# Notebook: a designed minibinder against a phage CI repressor protein

The target is the bacteriophage CI repressor protein from *Campylobacter* sp. FOBRC14.

Target sequence: MTKKEFDDTLKRLSLSRQEFCKITGLAYSTVSNWNDEKLPLPSWVDSWLVNYERSSSYDEIKRQILKIECPKNSIILSMADTNEHIIVEKKEPKVGDKVVVMNDAQMSVKEYPAKGEIIGVVVQILKK

Starting minibinder, the first template: GKEDVDKAFRVMKIASRLMKEFGLRLKVAAYDQQDGKLIFLLRDKSGKKKVAVVPTSLSEEEIRRVFEETANQ

Predicted complex (target, then binder):
């Protein structure tokens, strides 16, 4: 990974170089001195950032879900294509409610009444 | 509650590794809190639809067997 890719990835993850150093145990000067010509980034850094992104994404979503205190009749959907988490409640929908429907082995948010099997009434949608 | 969410995320982390190992793509993961289970809507390498059902009480080895069987359907 290039120095530019590294810096862009840190920015995307809202991770400072100082925080990266704190977590990895590297000196700030070591990270600051990396350059593509004479001191290229170690090969493990790319894999480390991929794993960091996965771990921090789960922790953030878990924290948001716990804050809501979901009822026991809820279903929490993790939508791979949109990187969204949708909290629905298993209850009778009313006209105008947002619902998650399953149709042709796909799930989507629709306004009730809607075609397909209704999984539940949307309580909240969490992004990122 | 917190315990239920922790159980779901444990299964999600294990399942994520196993999907990569068995060549399965995740479309939707649904955590049914009342039933204490995760339902995975999946696609194999050829795009064939697969479904895996994982109670959150399963051990890592039991979860592995669910995904292995799902991949071989």
């Amino acid at each position: 990974m290039t120095k530019k890719e590294f810096d862009d990835t840190l920015k995307r993850l809202s991770l400072s170089r100082q925080e990266f150093c704190k977590i990895t145990g590297l000196a700030y000067s070591t990270v600051s001195n990396w350059n593509d010509e004479k001191l290229p980034l170690p090969s493990w850094v790319d894999s480390w950032l991929v794993n960091y992104e996965r771990s921090s994404s789960y922790d953030e979503i878990k924290r948001q879900i716990l804050k809501i205190e979901c009822p026991k009749n809820s279903i929490i959907l993790s939508m791979a294509d949109t990187n969204e988490h949708i909290i629905v409640e298993k209850k009778e929908p009313k006209v105008g409610d947002k619902v998650v429907v399953m149709n042709d082995a796909q799930m989507s948010v629709k306004e009730y009444p809607a075609k397909g099997e209704i999984i539940g009434v949307v309580v909240q949608i969490l992004k990122k | 509650g917190k315990e239920d969410v922790d159980k779901a995320f444990r299964v999600m982390k294990i399942a994520s590794r196993l999907m990569k190992e068995f060549g399965l793509r995740l479309k939707v993961a649904a955590y049914d809190q009342q039933d204490g289970k995760l339902i995975f809507l999946l696609r194999d390498k050829s795009g064939k639809k697969k479904v895996a059902v994982v109670p959150t009480s399963l051990s890592e080895e039991e979860i592995r067997r669910v995904f292995e069987e799902t991949a071989n359907q």

Structures and outcomes here are computed, not measured, and any predicted effect on binding could be wrong.

## Helix 1 and the turn into strand 1

G to N at position 1: no predicted change in binding. This residue sits in the loop before the binder's first helix. In the template, G1 only grazes the target's L66, and N1 makes no steady contact at all. With so little at stake here, a small polar side chain probably has little to alter. The template stays as it was.

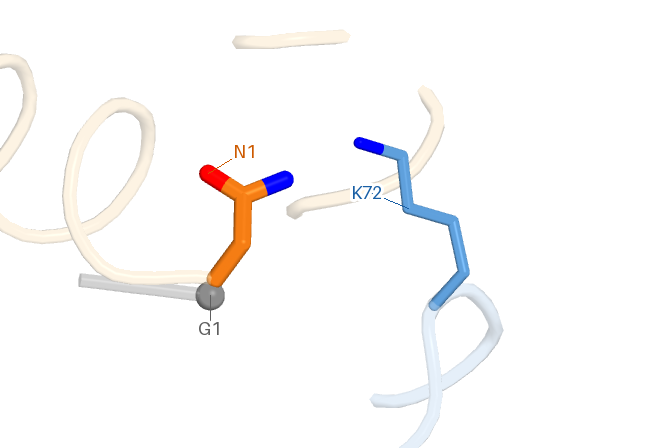
Close-up of G1N near the target's K72, with the old side chain in gray, the new one in orange and the target in blue. Dashes in these pictures mark polar contacts in a single prediction; a bond that most other predictions lack is treated as absent in the text.

The predicted outcome of K to R at position 27 for engagement of the target is no change. Position 27 lies in the loop leading into strand 1. K27 pairs backbone to backbone with the target's A80 and forms a salt bridge with its D81, and R27 does both as well. Lysine and arginine are both long and positively charged, which likely explains the tie. The template is unchanged.

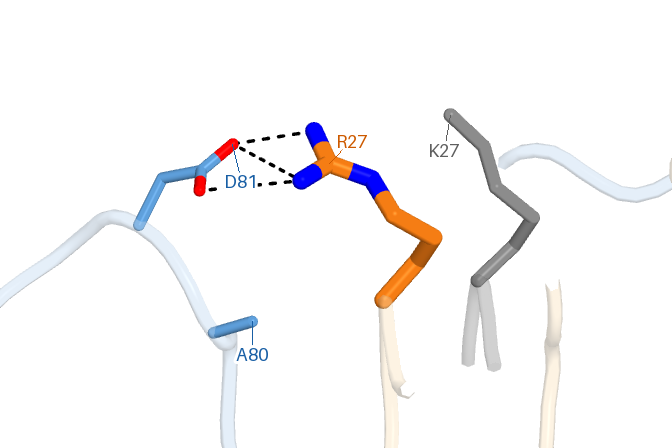
Close-up of K27R with the target's A80 and D81.

For the variant with G to F at position 1 and R to F at position 43, binding to the target probably deteriorates. In the template, the side chain of R43, on strand 2, hydrogen-bonds to the backbone of the target's A105. Phenylalanine cannot replace that polar contact, a possible reason for the loss. The model gives no trustworthy placement for this design, though, and the two substitutions cannot be separated. Neither is carried forward.

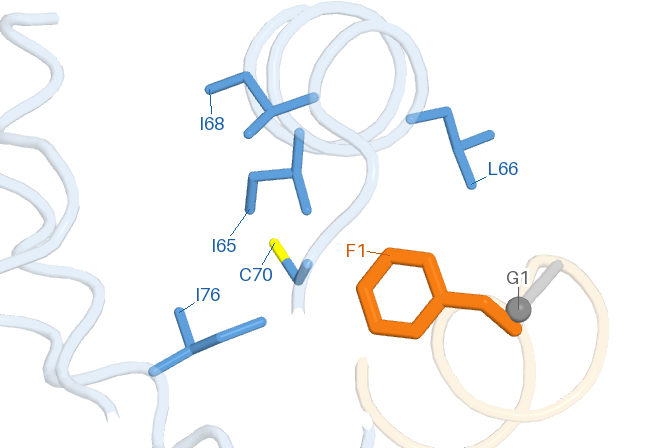
Close-up of G1F with the target's I65, L66, I68, C70 and I76.

K to E at position 2, D to P at position 6 and A to P at position 29: a much worse binder, by prediction. In the template, K2 rests against the target's L66, D6 forms a salt bridge with its K62, and A29, on strand 1, pairs through its backbone with S78. Proline at position 6 has no charge to offer K62, so that salt bridge cannot form. The complex is not placed reliably, and the share of each substitution is unknown. The template stays.

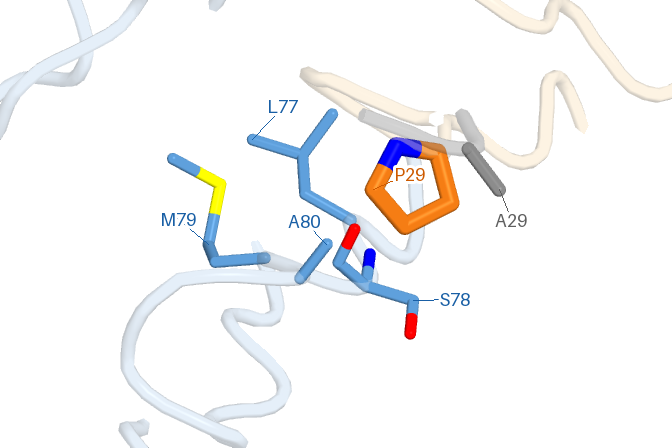
Close-up of A29P, laid onto the earlier design's pose, with the target's L77, S78, M79 and A80.

## Strand 1, helix 1 and the loop at position 33

The predicted outcome of V to L at position 28 for engagement of the target is a large loss. V28 sits on strand 1 and nestles against two target methionines, M79 and M107. Leucine is just as greasy but larger, so the space may be too tight for it. That is tentative, because the new pose is too uncertain to read. The template is kept.

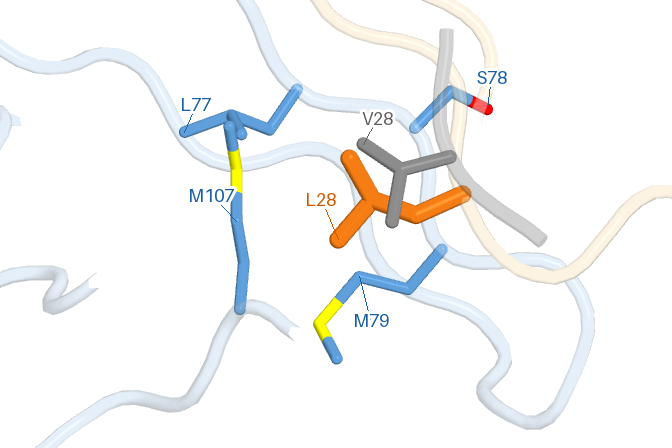
Close-up of V28L with the target's L77, S78, M79 and M107.

For the V to Y variant at position 5, binding to the target probably persists unchanged. V5, on helix 1, touches the target's K62 and L66. Y5 leans on I65 instead, and its side chain hydrogen-bonds to the backbone of I68. Elsewhere, K2 loses L66 and F9 loses I61, while V28 gains L77 and V51 gains A105. Gains and losses may roughly cancel. The substitution is not adopted.

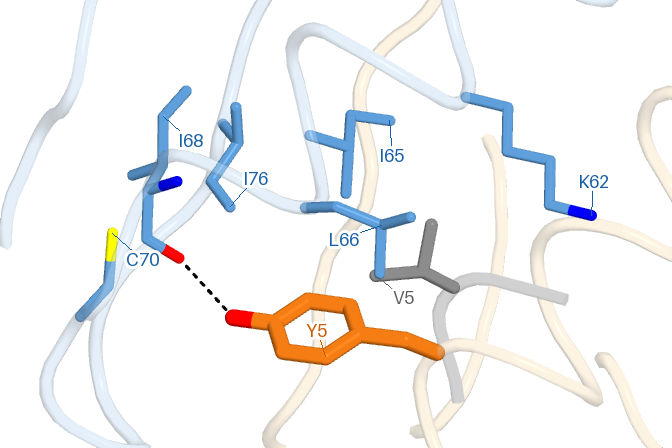
Close-up of V5Y with the target's K62, I65, L66, I68, C70 and I76.

Q to H at position 33: a worse binder, by prediction. This loop residue follows strand 1, and the side chain of Q33 hydrogen-bonds to the backbone of the target's P71. Histidine is also polar but differs in shape, and may not reach the same partner. No dependable pose is available to check this. The template keeps Q33.

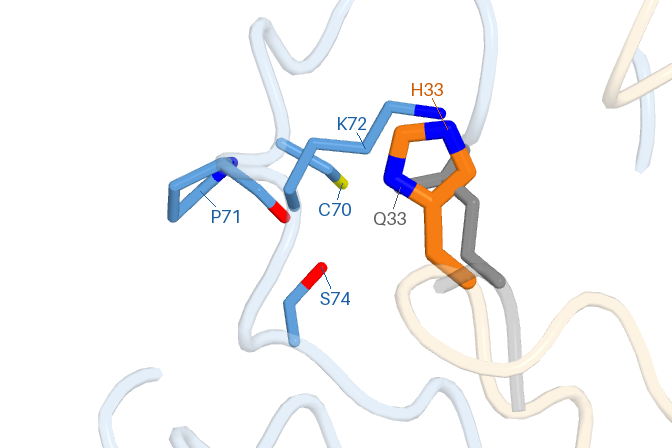
Close-up of Q33H with the target's C70, P71, K72 and S74.

The predicted outcome of M to A at position 19, K to P at position 27 and L to N at position 38 for engagement of the target is an improvement. P27 keeps the backbone pairing with the target's A80 but gives up the salt bridge with D81. Positions 19 and 38 have no steady target contact before or after. M12, on helix 1, now touches the target's Y58. These contacts do not show which substitution helps, so the credit stays shared. All three enter the template.

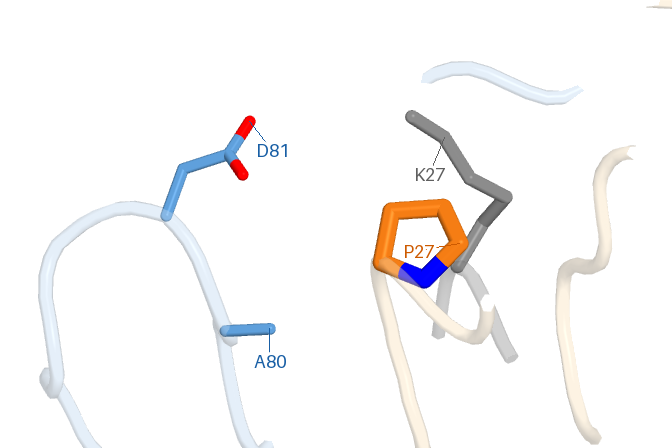
Close-up of K27P with the target's A80 and D81.

## Strand 3, helix 1 and the aromatic at position 9

For the K to Q variant at position 49, binding to the target probably persists unchanged. In the new template, K49, on strand 3, forms a salt bridge with the target's D104, hydrogen-bonds to that residue's backbone and lies against A105 and Q106. Q49 keeps only A105. Glutamine has no charge to pair with D104, yet the outcome holds, so that salt bridge may count for little here. The template retains K49.

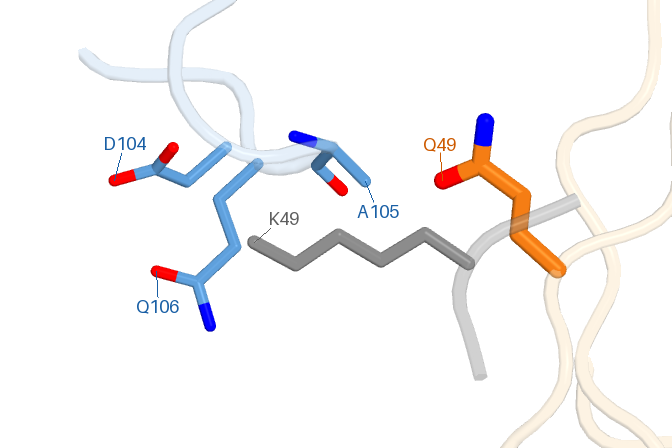
Close-up of K49Q with the target's D104, A105 and Q106.

K to N at position 2: no predicted change in binding. Both K2 and N2 rest against the target's L66, near the start of helix 1. The shorter side chain preserves the one contact this position makes, a likely reason for the tie. K49 loses its touch on Q106, with no visible cost. The template is unchanged.

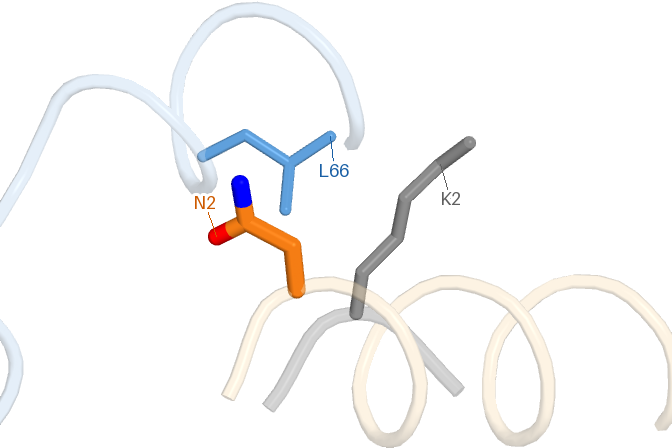
Close-up of K2N with the target's L66.

The predicted outcome of F to L at position 9, A to R at position 29 and D to A at position 32 for engagement of the target is a large loss. F9, on helix 1, covers the target's Y58, I61, K62 and I65. A29 pairs with S78 through its backbone, and D32 forms a salt bridge with K90 and touches I75. Alanine cannot make that salt bridge, and leucine lacks an aromatic ring. Either could contribute, but the pose is unreliable and the substitutions came together. None is adopted.

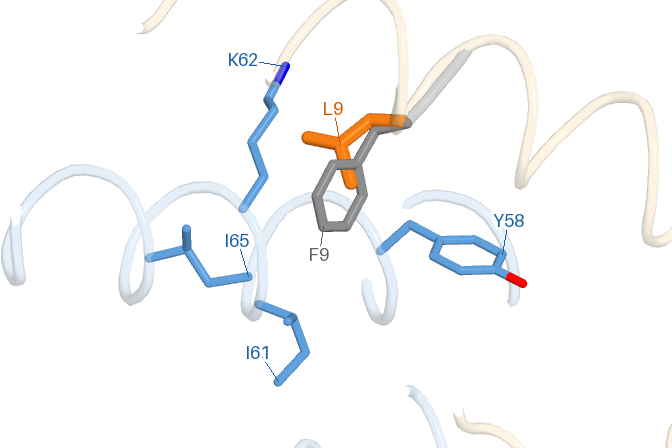
Close-up of F9L, laid onto the earlier design's pose, with the target's Y58, I61, K62 and I65.

For the F to Y variant at position 9, binding to the target probably improves. Y9 still lies against Y58, K62 and I65, gives up I61, and adds I76 and H85, with a hydrogen bond to H85. Tyrosine keeps the aromatic ring and adds a hydroxyl, which plausibly suits a greasy patch with a polar histidine at its edge. Some contacts fade elsewhere, including the bond from R43 to the backbone of A105. Y9 joins the template.

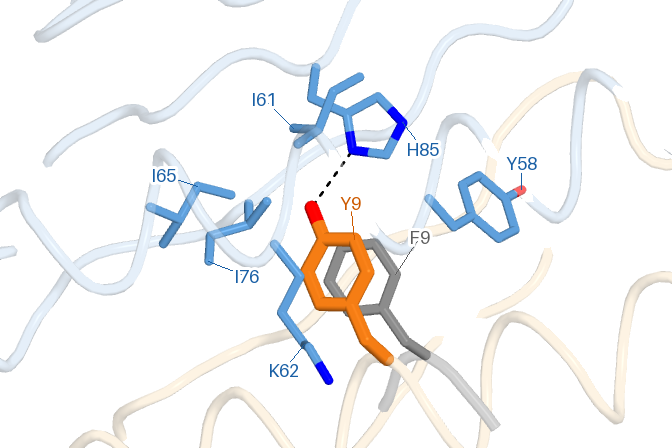
Close-up of F9Y with the target's Y58, I61, K62, I65, I76 and H85.

## The chain start, the position 33 loop and the helix 1 edge

G to S at position 1: a worse binder, by prediction. Neither G1 nor S1 has a steady contact with the target, so the contacts do not explain the loss. The template keeps G1.

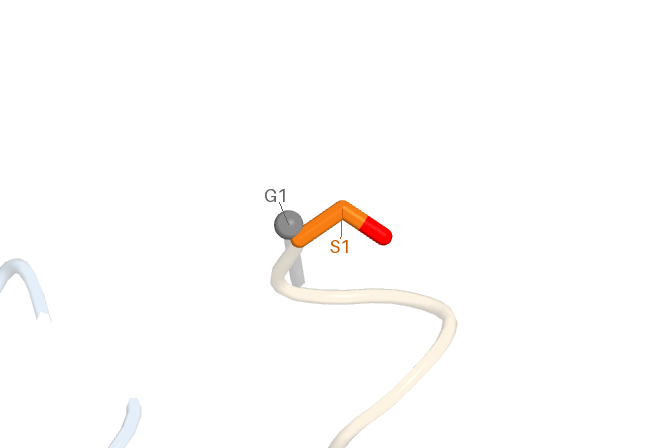
Close-up of G1S, with no target residue close enough to be drawn.

The predicted outcome of Q to F at position 33 for engagement of the target is an improvement. In the current template, Q33 pairs through its backbone with the target's S74, while its side chain bonds to the backbone of P71 and K72. F33 keeps the S74 pairing, drops the side-chain bonds and packs against C70, S74 and I76. A large nonpolar side chain probably suits C70 and I76 better than a polar one. F33 is carried forward.

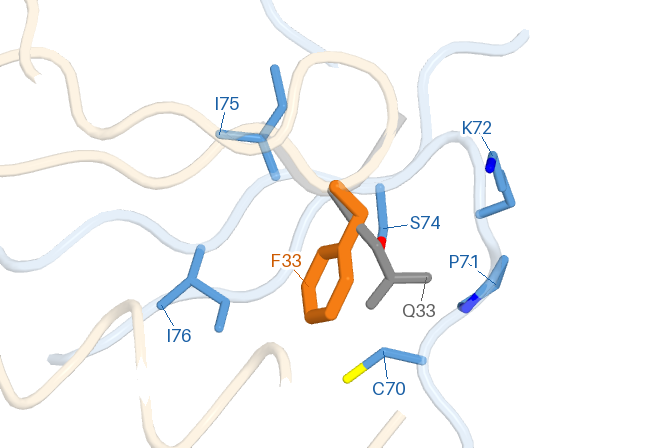
Close-up of Q33F with the target's C70, P71, K72, S74, I75 and I76.

For the variant with K to T at position 13 and R to I at position 43, binding to the target probably improves. K13, on helix 1, has a salt bridge with the target's D59 and contacts with S55 and Y58; T13 only skims Y58. R43 merely brushes the target around A105, and I43 has no steady contact. Y9 regains I61, but M12 loses Y58 and L41 loses M102. The contacts do not account for the gain, and the two substitutions share it. Both enter the template.

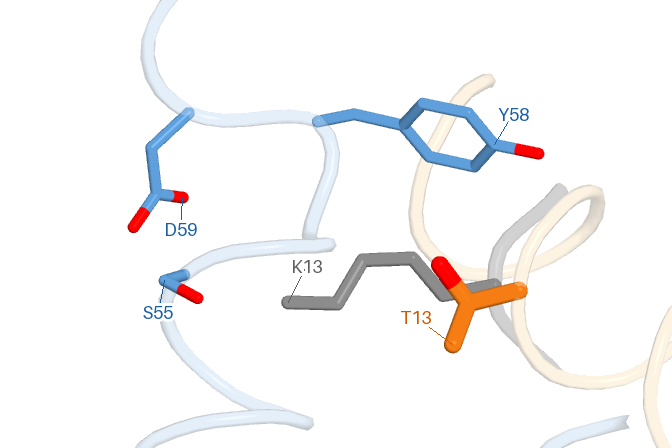
Close-up of K13T with the target's S55, Y58 and D59.

## Strand 1, the position 33 loop and helix 1 again

V to I at position 28 and A to T at position 29: a worse binder, by prediction. I28 leaves M79, keeps M107 and reaches M102, A105 and Q106. T29 keeps the backbone pairing with S78 and adds a side-chain bond to it. Meanwhile D32 loses I75 and K49 loses A105. The bulkier isoleucine may disturb the neighboring packing, though the pair cannot be split. The template stays.

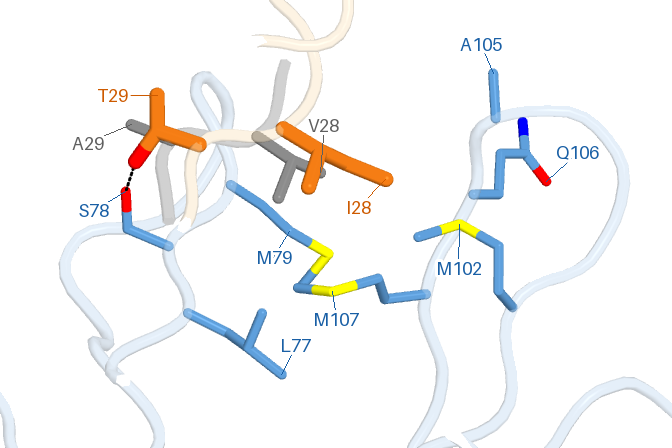
Close-up of V28I and A29T with the target's L77, S78, M79, M102, A105, Q106 and M107.

The predicted outcome of F to H at position 33 for engagement of the target is a large loss. F33 packs on the target's C70, S74 and I76. Histidine also has a ring, but a smaller and more polar one, likely a poorer match for C70 and I76. The new pose is too uncertain to confirm this. F33 remains.

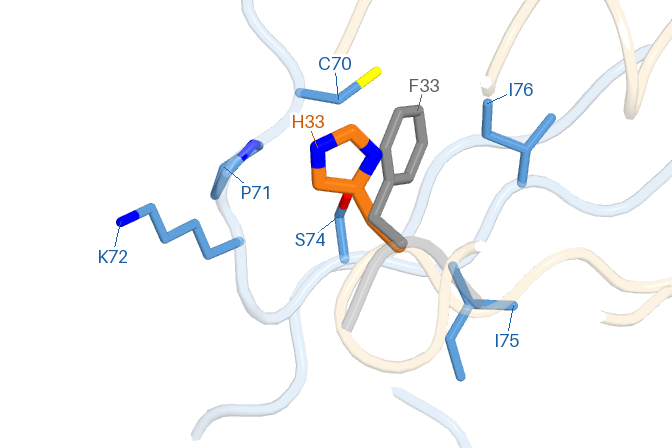
Close-up of F33H with the target's C70, P71, K72, S74, I75 and I76.

For the variant with Y to I at position 9 and P to A at position 27, binding to the target probably deteriorates sharply. I9 holds Y58, I61 and I65 but loses K62, I76 and H85, including the hydrogen bond to H85. A27 keeps the backbone pairing with A80. Isoleucine has neither ring nor hydroxyl, which may explain much of the loss, although P27A is not isolated. The template is unchanged.

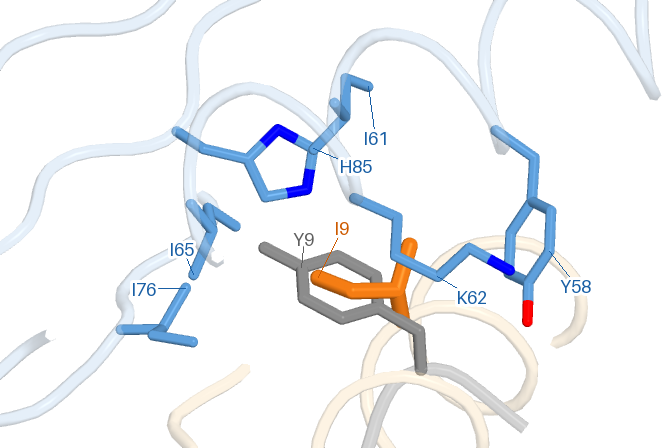
Close-up of Y9I with the target's Y58, I61, K62, I65, I76 and H85.

F to W at position 33 and K to D at position 49: a much worse binder, by prediction. K49 has a salt bridge with the target's D104, where aspartate would set two negative charges near each other. Tryptophan is also bulkier than phenylalanine. Either could hurt, but the pose is unreliable and the effects are not separated. Neither is adopted.

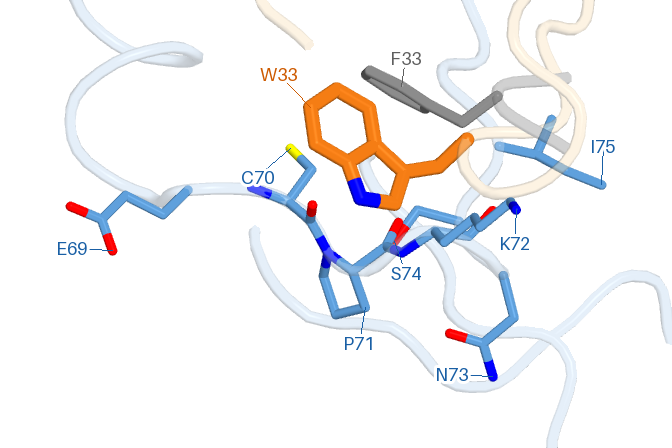
Close-up of F33W, laid onto the earlier design's pose, with the target's E69, C70, P71, K72, N73, S74 and I75.

## The whole interface

The best design is therefore the template that took in K13T and R43I. It also carries F9Y, M19A, K27P, Q33F and L38N, and is predicted to bind far better than the starting design.

Final sequence: GKEDVDKAYRVMTIASRLAKEFGLRLPVAAYDFQDGKNIFLLIDKSGKKKVAVVPTSLSEEEIRRVFEETANQ

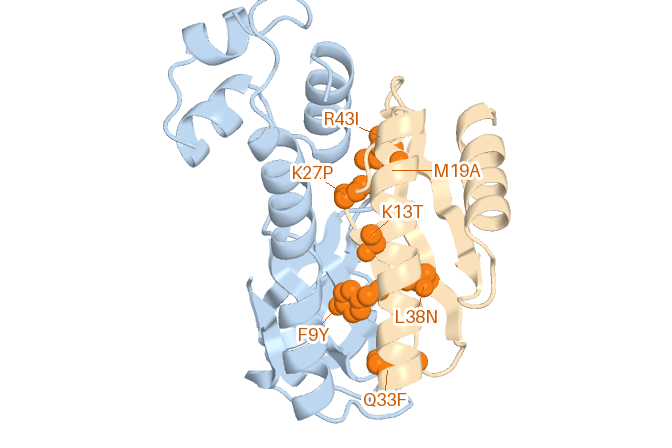
The whole final complex, with the target in pale blue, the binder in pale orange and the side chains that differ from the start as orange spheres.

## What this target wants from a binder

The predictions favor an aromatic residue at position 9, set against the target's helix residues Y58, I61, K62 and I65. Tyrosine does better than phenylalanine there, probably helped by H85. Leucine and isoleucine appear only in losing combinations. At position 33, they favor phenylalanine over glutamine beside C70 and I76, and histidine loses in both backgrounds. Tryptophan remains unresolved.

On strand 1, valine at position 28 looks best against M79 and M107: leucine alone is much worse, and isoleucine loses alongside A29T. Position 29 pairs through its backbone with S78, and proline or arginine there appears only in losing groups, so alanine is the safer choice. D6 and D32 face the target's lysines K62 and K90. Keeping their negative charge is sensible, though neither was tested alone.

Other positions are more forgiving. Position 2 accepts lysine or asparagine, position 5 valine or tyrosine, and position 49 lysine or glutamine; a negative charge near D104 is best avoided, with some doubt. Position 27 works as lysine or arginine, and proline sits there in the best design. Few contacts do not guarantee freedom, however: serine at position 1 is predicted to hurt for no visible reason.